Tuning a nanobody against a MazZ domain protein

The starting design is a 122-residue nanobody, modelled against a dATP/dGTP diphosphohydrolase MazZ domain-containing protein from Bacteroidota. Every structure and every change in binding described here comes from computation, with nothing measured at the bench.

Target sequence: MDIIALEKERLEWSLRTFTEATPMGSLQKAKEEIREIEEDITKNIKNPVEYADAIMCIFDVAARMGISAEEVMIAYEEKLTINMKRTWKKNSNNSYSHIKS

Starting nanobody: QVQLQESGGGLVQAGGSLRLSCAASGRTSNITIMGWFRQAPGKEREFVAAVLWNNGNAYNADSVKGRFTISRDNAKNTVSLQMNSLKPEDTAVYYCAAQALIEGTGDSNTYWGQGTQVTVSS

In silico complex, binder last:
């Protein structure tokens, strides 16, 4: 499955109304999808649809800022490489932060 | 403020080609998306094509895919629409549109050109 091709298809449909949406508006929708994921976790609901919704919203926010999915995925690859070389610690909220060397 | 000026419209026979241009002037540094809409008489304005401004990635409506090509020239703050294999149903007023961020707010403004007529005769 090619995320760049899927995003091109989504944007060709969604940009029909590009003059009616804003980056901040799309970000509010993305926040709502993250809240729905939080509810699913709390209720032990295993529904991949909410995660797909959140991913599409984040790509849409980037597009409304003029940033393509290709650019996002290039940055993703770069950050992945960097992160795999770092040392990490566990925080009190069970998330992880890198340790500066 | 952003001002948009279209050019390149006109009369062409079916199967022919035209190239539209749209130059942006004024406060252009916050442009995020530029593109083209069209409106035929008695119909609603419809999306034709757009570019995302950071890298120039292009997106097209299904009805023009393979025939129209949108491109960007950042040095001149200009987008162009190359229209090939024109059909009578492409006859419309073509409007350039730009969306630009309002600095410090997270909102955007939309700017429109005055439109340029494209007429495709059979």

Numbering runs sequentially along each chain, without an antibody scheme. The nanobody's CDR2 lies across the target's helices: Y59 rests on target K8, L11, E12 and L15, while L52, N54, N55 and N57 cover the target from A63 to E71. Binder I33, F37, F47 and A50 gather around target F18. In CDR1, T32 hydrogen-bonds to the backbone of target R64, and in CDR3, Q99 and T110 bond to the backbone of the target loop spanning F18 to A21.

Each step makes a few swaps in the incumbent, the best design so far. Swaps always refer to nanobody residues.

1. With N55Q+Y59I+T110H, predicted association with the target is favored over the starting design. In CDR2, Q55 still leans on target E71, and the compact I59 covers the same four helix residues as the tyrosine. In CDR3, H110 trades threonine's hold on target T19 for contact with E20 and a hydrogen bond to the A21 backbone. Binder L52 picks up target L11, while I33, F37 and F47 let go of target F18. The credit can't be divided, and all three swaps enter the new incumbent.

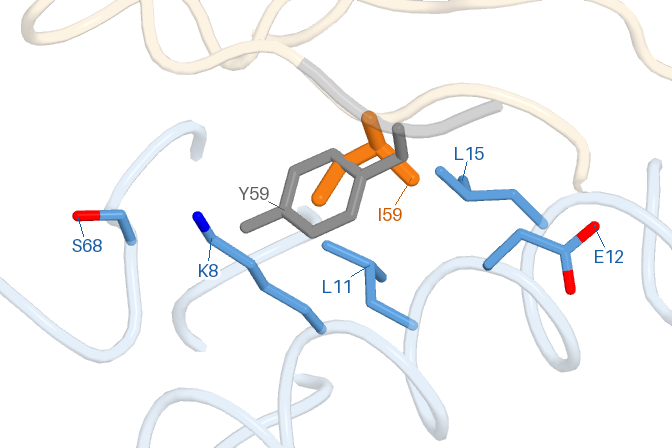
Y59I beside target K8, L11, E12 and L15, with the old side chain gray, the new one orange and the target blue. Only one of the repeated predictions is pictured each time, with dashes for its possible hydrogen bonds; only those that persist from model to model count as bonds in the text.

2. For N54R+Q55S+H110T, the computed call on binding is strongly unfavorable. R54 forms a salt bridge with target E71, but asparagine's backbone hydrogen bond to G66 and its contact with I67 disappear. S55 still touches E71, whereas T110 only grazes T19 and gives up histidine's bond to A21. A new charge pair apparently can't make up for loosening both CDR2 and CDR3.

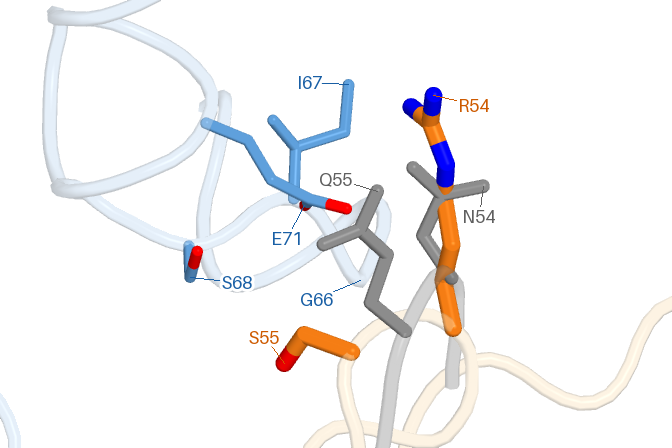
N54R+Q55S near target G66, I67, S68 and E71.

3. L52K+L101F+G106H is expected to weaken binding sharply. No reliable pose emerges, so there are no new contacts to read. In the incumbent, L52 nestles against target L11, G66 and S68, a plausibly awkward place for a charge. The two CDR3 swaps also add bulk near target M65 and M24, and could share the blame.

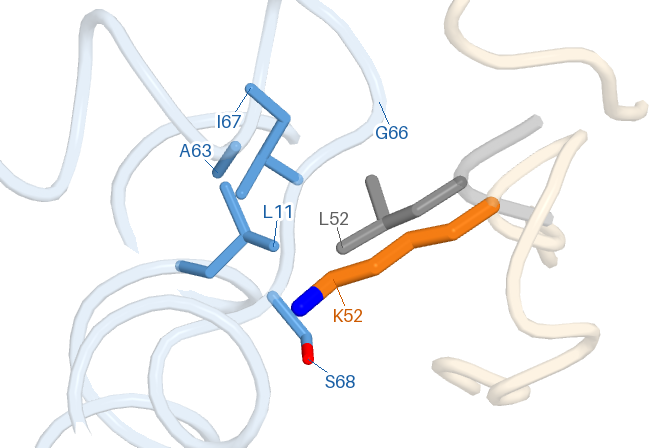
L52K among target L11, A63, G66, I67 and S68.

4. Basically, L52A+N54R+I59L pushes predicted binding downward. The nanobody shifts position. A52 is too short to do more than brush target L11 and L15, and L59 leaves K8 and L11 for W13 and R16. R54 pairs with E71, but binder T32 loses its hold on target R64 and M65. The hydrophobic side chains at 52 and 59 may help set where the whole binder sits.

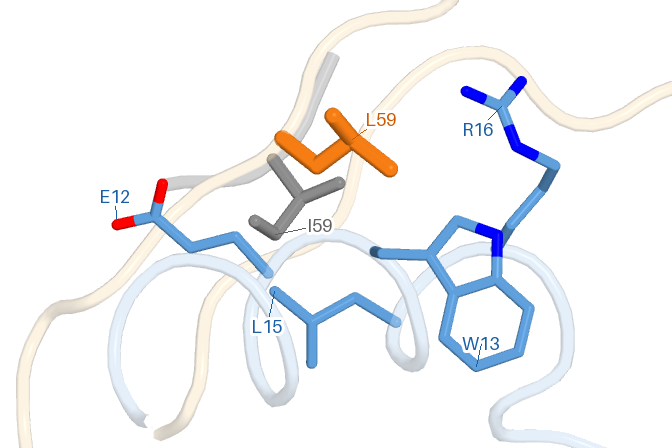
I59L by target E12, W13, L15 and R16, with the old binder laid onto the new pose.

5. The model's verdict on N57R+G106I is impaired binding. In CDR2, R57 reaches target E70 for a salt bridge but drops asparagine's hydrogen bond to S68. I106 settles against target M24, which glycine hardly reached. The additions look attractive, yet a solvent-exposed salt bridge often pays little, and the short bond to S68 may be worth more.

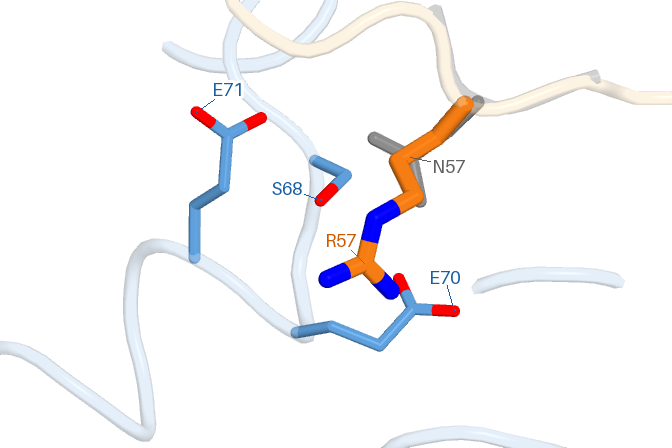
N57R near target S68, E70 and E71.

6. The binder carrying N54R+E103D+G106Y is predicted to associate less well than the incumbent. Again R54 pairs with target E71 and loses the backbone bond to G66, and its neighbor N57 stops bonding to S68. Y106 lies against target M24, while position 103 has no lasting contact with either acid. The disturbed CDR2 hydrogen bonds are the likeliest cost.

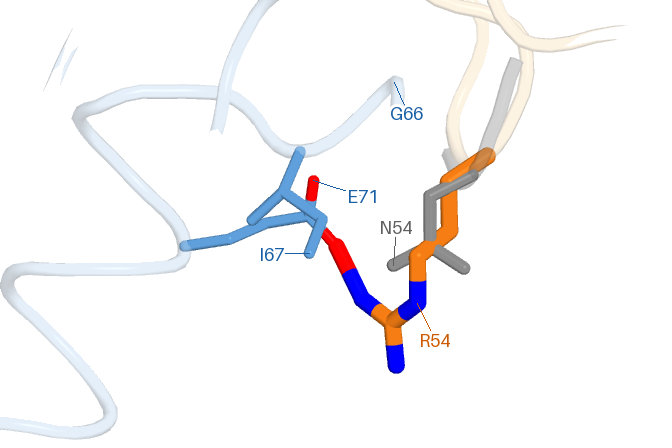
N54R with target G66, I67 and E71.

7. L52F+G106L draws a strongly unfavorable binding prediction. F52 touches more of the target, adding A63 and I67, and L106 gains M24, L27 and a backbone bond to M24. Elsewhere, though, binder N54 loses its backbone bond to target G66, and T32 its bond to R64. The larger ring may wedge those neighbors out of place.

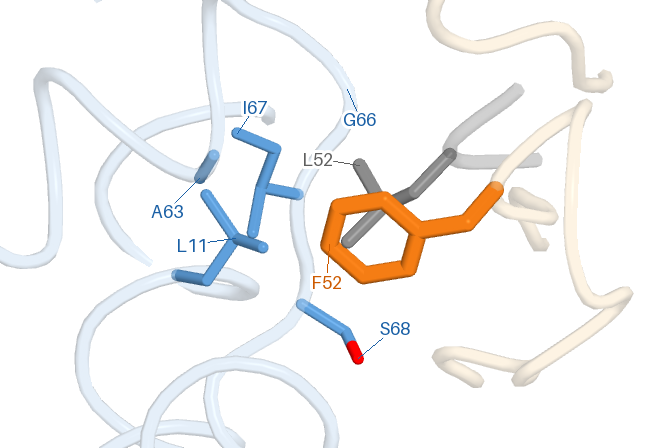
L52F amid target L11, A63, G66, I67 and S68.

8. I33H+G106Y is expected to weaken binding. In CDR1, H33 rests on target R64 just as isoleucine did, and Y106 again meets M24. Binder H110 loses its bond to the target's A21 backbone. A polar ring may suit position 33 less than an aliphatic group, but the contacts don't settle which swap matters.

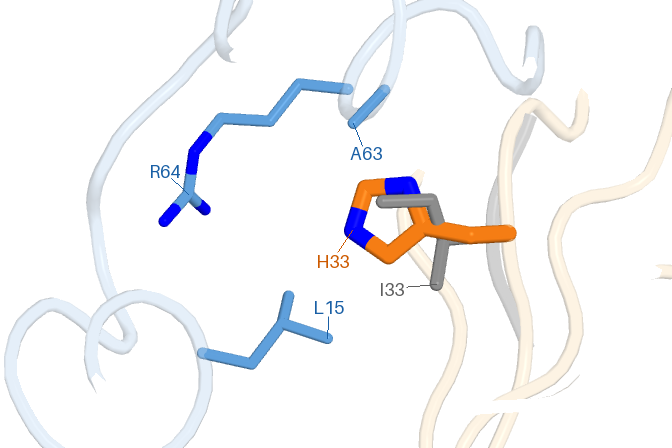
I33H next to target L15, A63 and R64.

9. In short, N54R+Q99R sends modelled binding steeply downward. R54 makes its familiar trade, gaining the E71 salt bridge and losing the backbone bond to G66. In CDR3, Q99 had bonded to the backbone of target A21, whereas R99 puts a positive charge beside target R64. Repulsion there probably adds to the cost, and binder I33 also loses touch with R64.

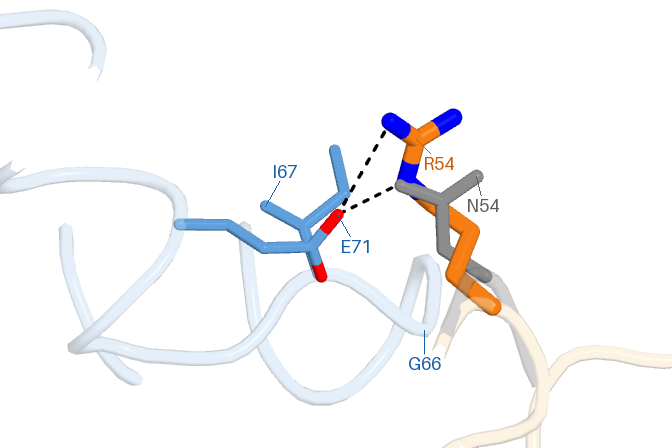
N54R alongside target G66, I67 and E71.

10. Model output for I33F+I59V+S108R is badly impaired binding. F33 leaves target R64 and only skims L15. V59, one carbon shorter than isoleucine, keeps L11 and E12 but no longer reaches K8 or L15. In CDR3, R108 moves from serine's spot on T22 to P23 and M65. Thinner packing at both 33 and 59 is a reasonable explanation.

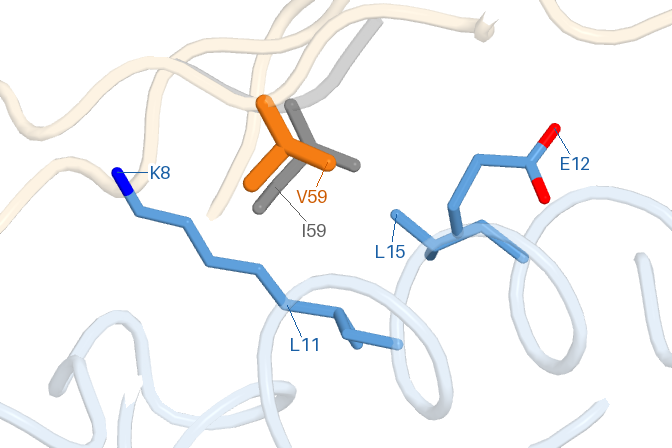
I59V against target K8, L11, E12 and L15.

11. With Q55Y+Q99Y, computed association is disfavored relative to the incumbent. Y55 rests on target E71, finding no new partner. Y99 touches T19 and bonds to its backbone instead of A21's, and binder H110 loses its own A21 bond. The tyrosine may crowd the arrangement that lets H110 hold this loop.

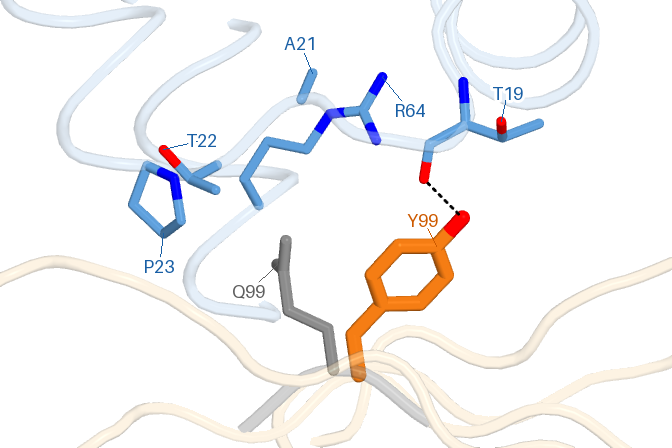
Q99Y with target T19, A21, T22, P23 and R64.

12. For T32E+H110N, the predicted effect on binding is very unfavorable. The model can't place this binder with confidence. Both swaps replace residues that bond to target backbone, T32 at R64 and H110 at A21. Such bonds depend on exact reach, so a longer glutamate and a smaller asparagine may each miss, though that remains a guess.

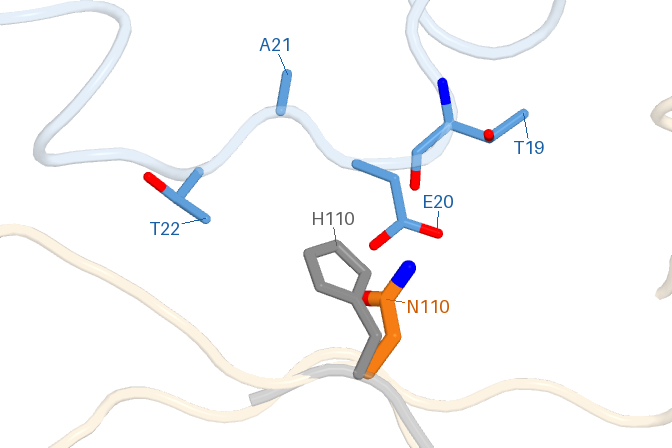
H110N near target T19, E20, A21 and T22, with the variant laid onto the earlier design's pose.

13. L52I+N54D is expected to reduce binding. I52 keeps leucine's partners and adds target I67. D54 preserves the backbone bond to G66, but where asparagine donated a hydrogen bond to target E71, there are now two negative charges side by side. That repulsion is the natural suspect, although binder Q99 also loses its bond to A21.

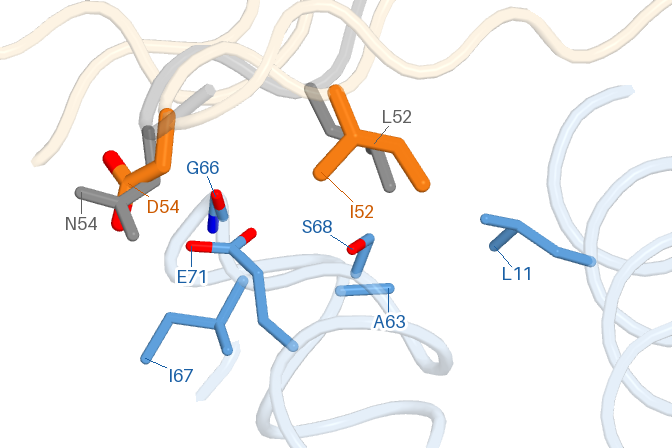
L52I+N54D beside target L11, G66, I67, S68 and E71.

14. Basically, L101Y+G106N moves predicted binding down. Y101 keeps leucine's contact with target M65 and adds P23, while N106 touches M24. No contact is lost, so the contacts don't account for the decline. Placing polar groups against this greasy patch could carry a cost, as could giving up a flexible glycine in CDR3.

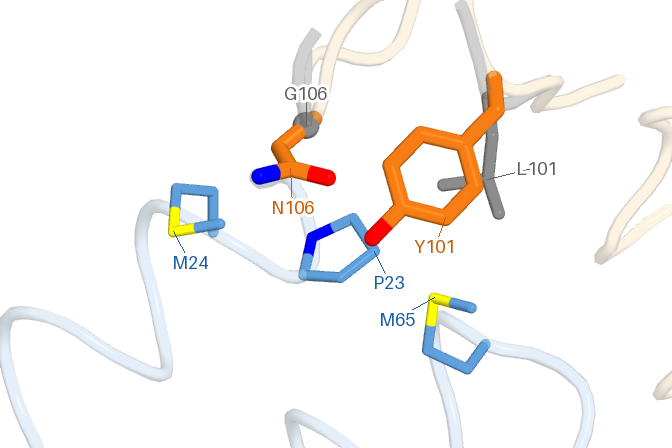
L101Y+G106N by target P23, M24 and M65.

15. The model returns severely impaired binding for A50Y+N54R+S108P. It finds no dependable pose. A50, at the base of CDR2, only just reaches target L15 in the incumbent, but that needn't mean there is room for a tyrosine. Proline also constrains CDR3 where serine met target T22, and R54 has featured only in losing designs, so the cause stays open.

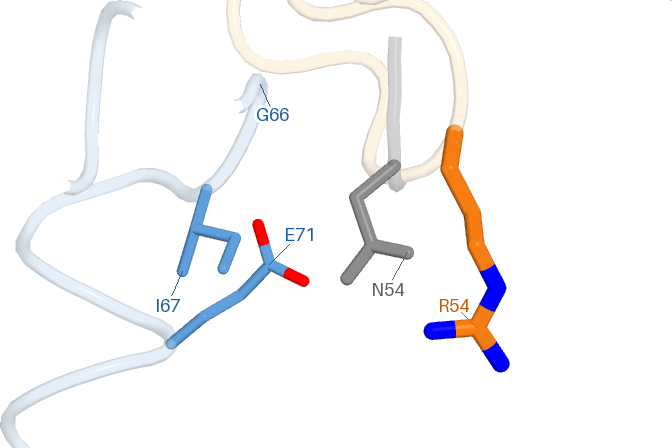
N54R near target G66, I67 and E71, with the variant laid onto the earlier design's pose.

16. For the binder carrying A50R+I59Y+S108K, predicted association falls far below the incumbent's. Again no trustworthy pose appears. Tyrosine at 59 was compatible with the starting pose, so suspicion falls more on the added charges, especially a long arginine near the hydrophobic target L15. The combination itself could also be at fault.

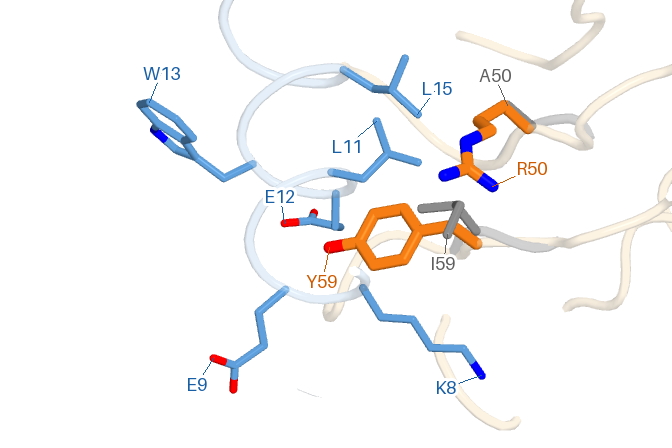
I59Y+A50R near target K8, L11, E12 and L15, with the variant laid onto the earlier design's pose.

17. The computed call on I33V+Q99L is favorable for binding. V33 keeps the contact with target R64 using a smaller side chain. L99 gives up glutamine's bond to A21 and joins V33 against R64. Arginine has a long hydrocarbon stem, and two modest aliphatic groups may fit it well, without the like charge that R99 brought. Neither swap is tested alone, and both pass into the new incumbent.

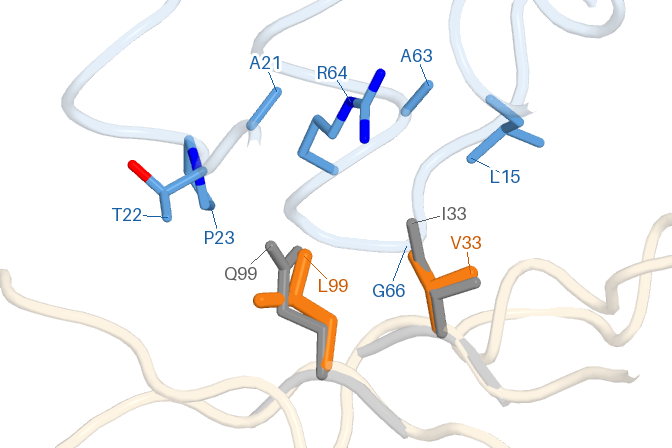
Q99L+I33V with target L15, A21, T22, P23, A63 and R64.

The best design overall comes from step 17 and carries I33V+N55Q+Y59I+Q99L+T110H. Its interface is modelled with confidence, and it is predicted to bind far better than the start.

Final nanobody: QVQLQESGGGLVQAGGSLRLSCAASGRTSNITVMGWFRQAPGKEREFVAAVLWNQGNAINADSVKGRFTISRDNAKNTVSLQMNSLKPEDTAVYYCAALALIEGTGDSNHYWGQGTQVTVSS

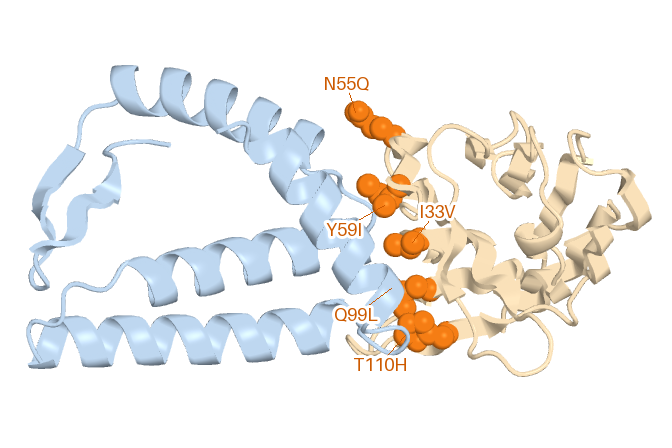
The whole final complex, with the target pale blue, the binder pale orange and the side chains that differ from the start as orange spheres.

So what does this target want? Since swaps always come in groups, single-position preferences are inferences. The predictions favor medium aliphatic side chains at the core of the interface: binder L52 against target L11, A63, G66 and S68, I59 along the helix from K8 to L15, V33 and L99 on R64, and L101 on M65. Framework F37 and F47 add packing on target T19 and on E12, L15 and R16.

Around that core, they favor neutral hydrogen-bonding residues of the right length. Binder T32 holds the target's R64 backbone, N54 holds G66 and E71 with Q55 alongside, N57 holds S68, and H110 holds the backbone of T19 and A21.

They disfavor trading those bonds for arginine salt bridges to target E70 or E71, and placing like charges beside R64 or E71. Designs with rings at binder 33, 52 or 99, or with smaller side chains at 52 or 59, also fall behind. So does every design that replaces A50, G106 or S108, even when the new side chain touches more of the target.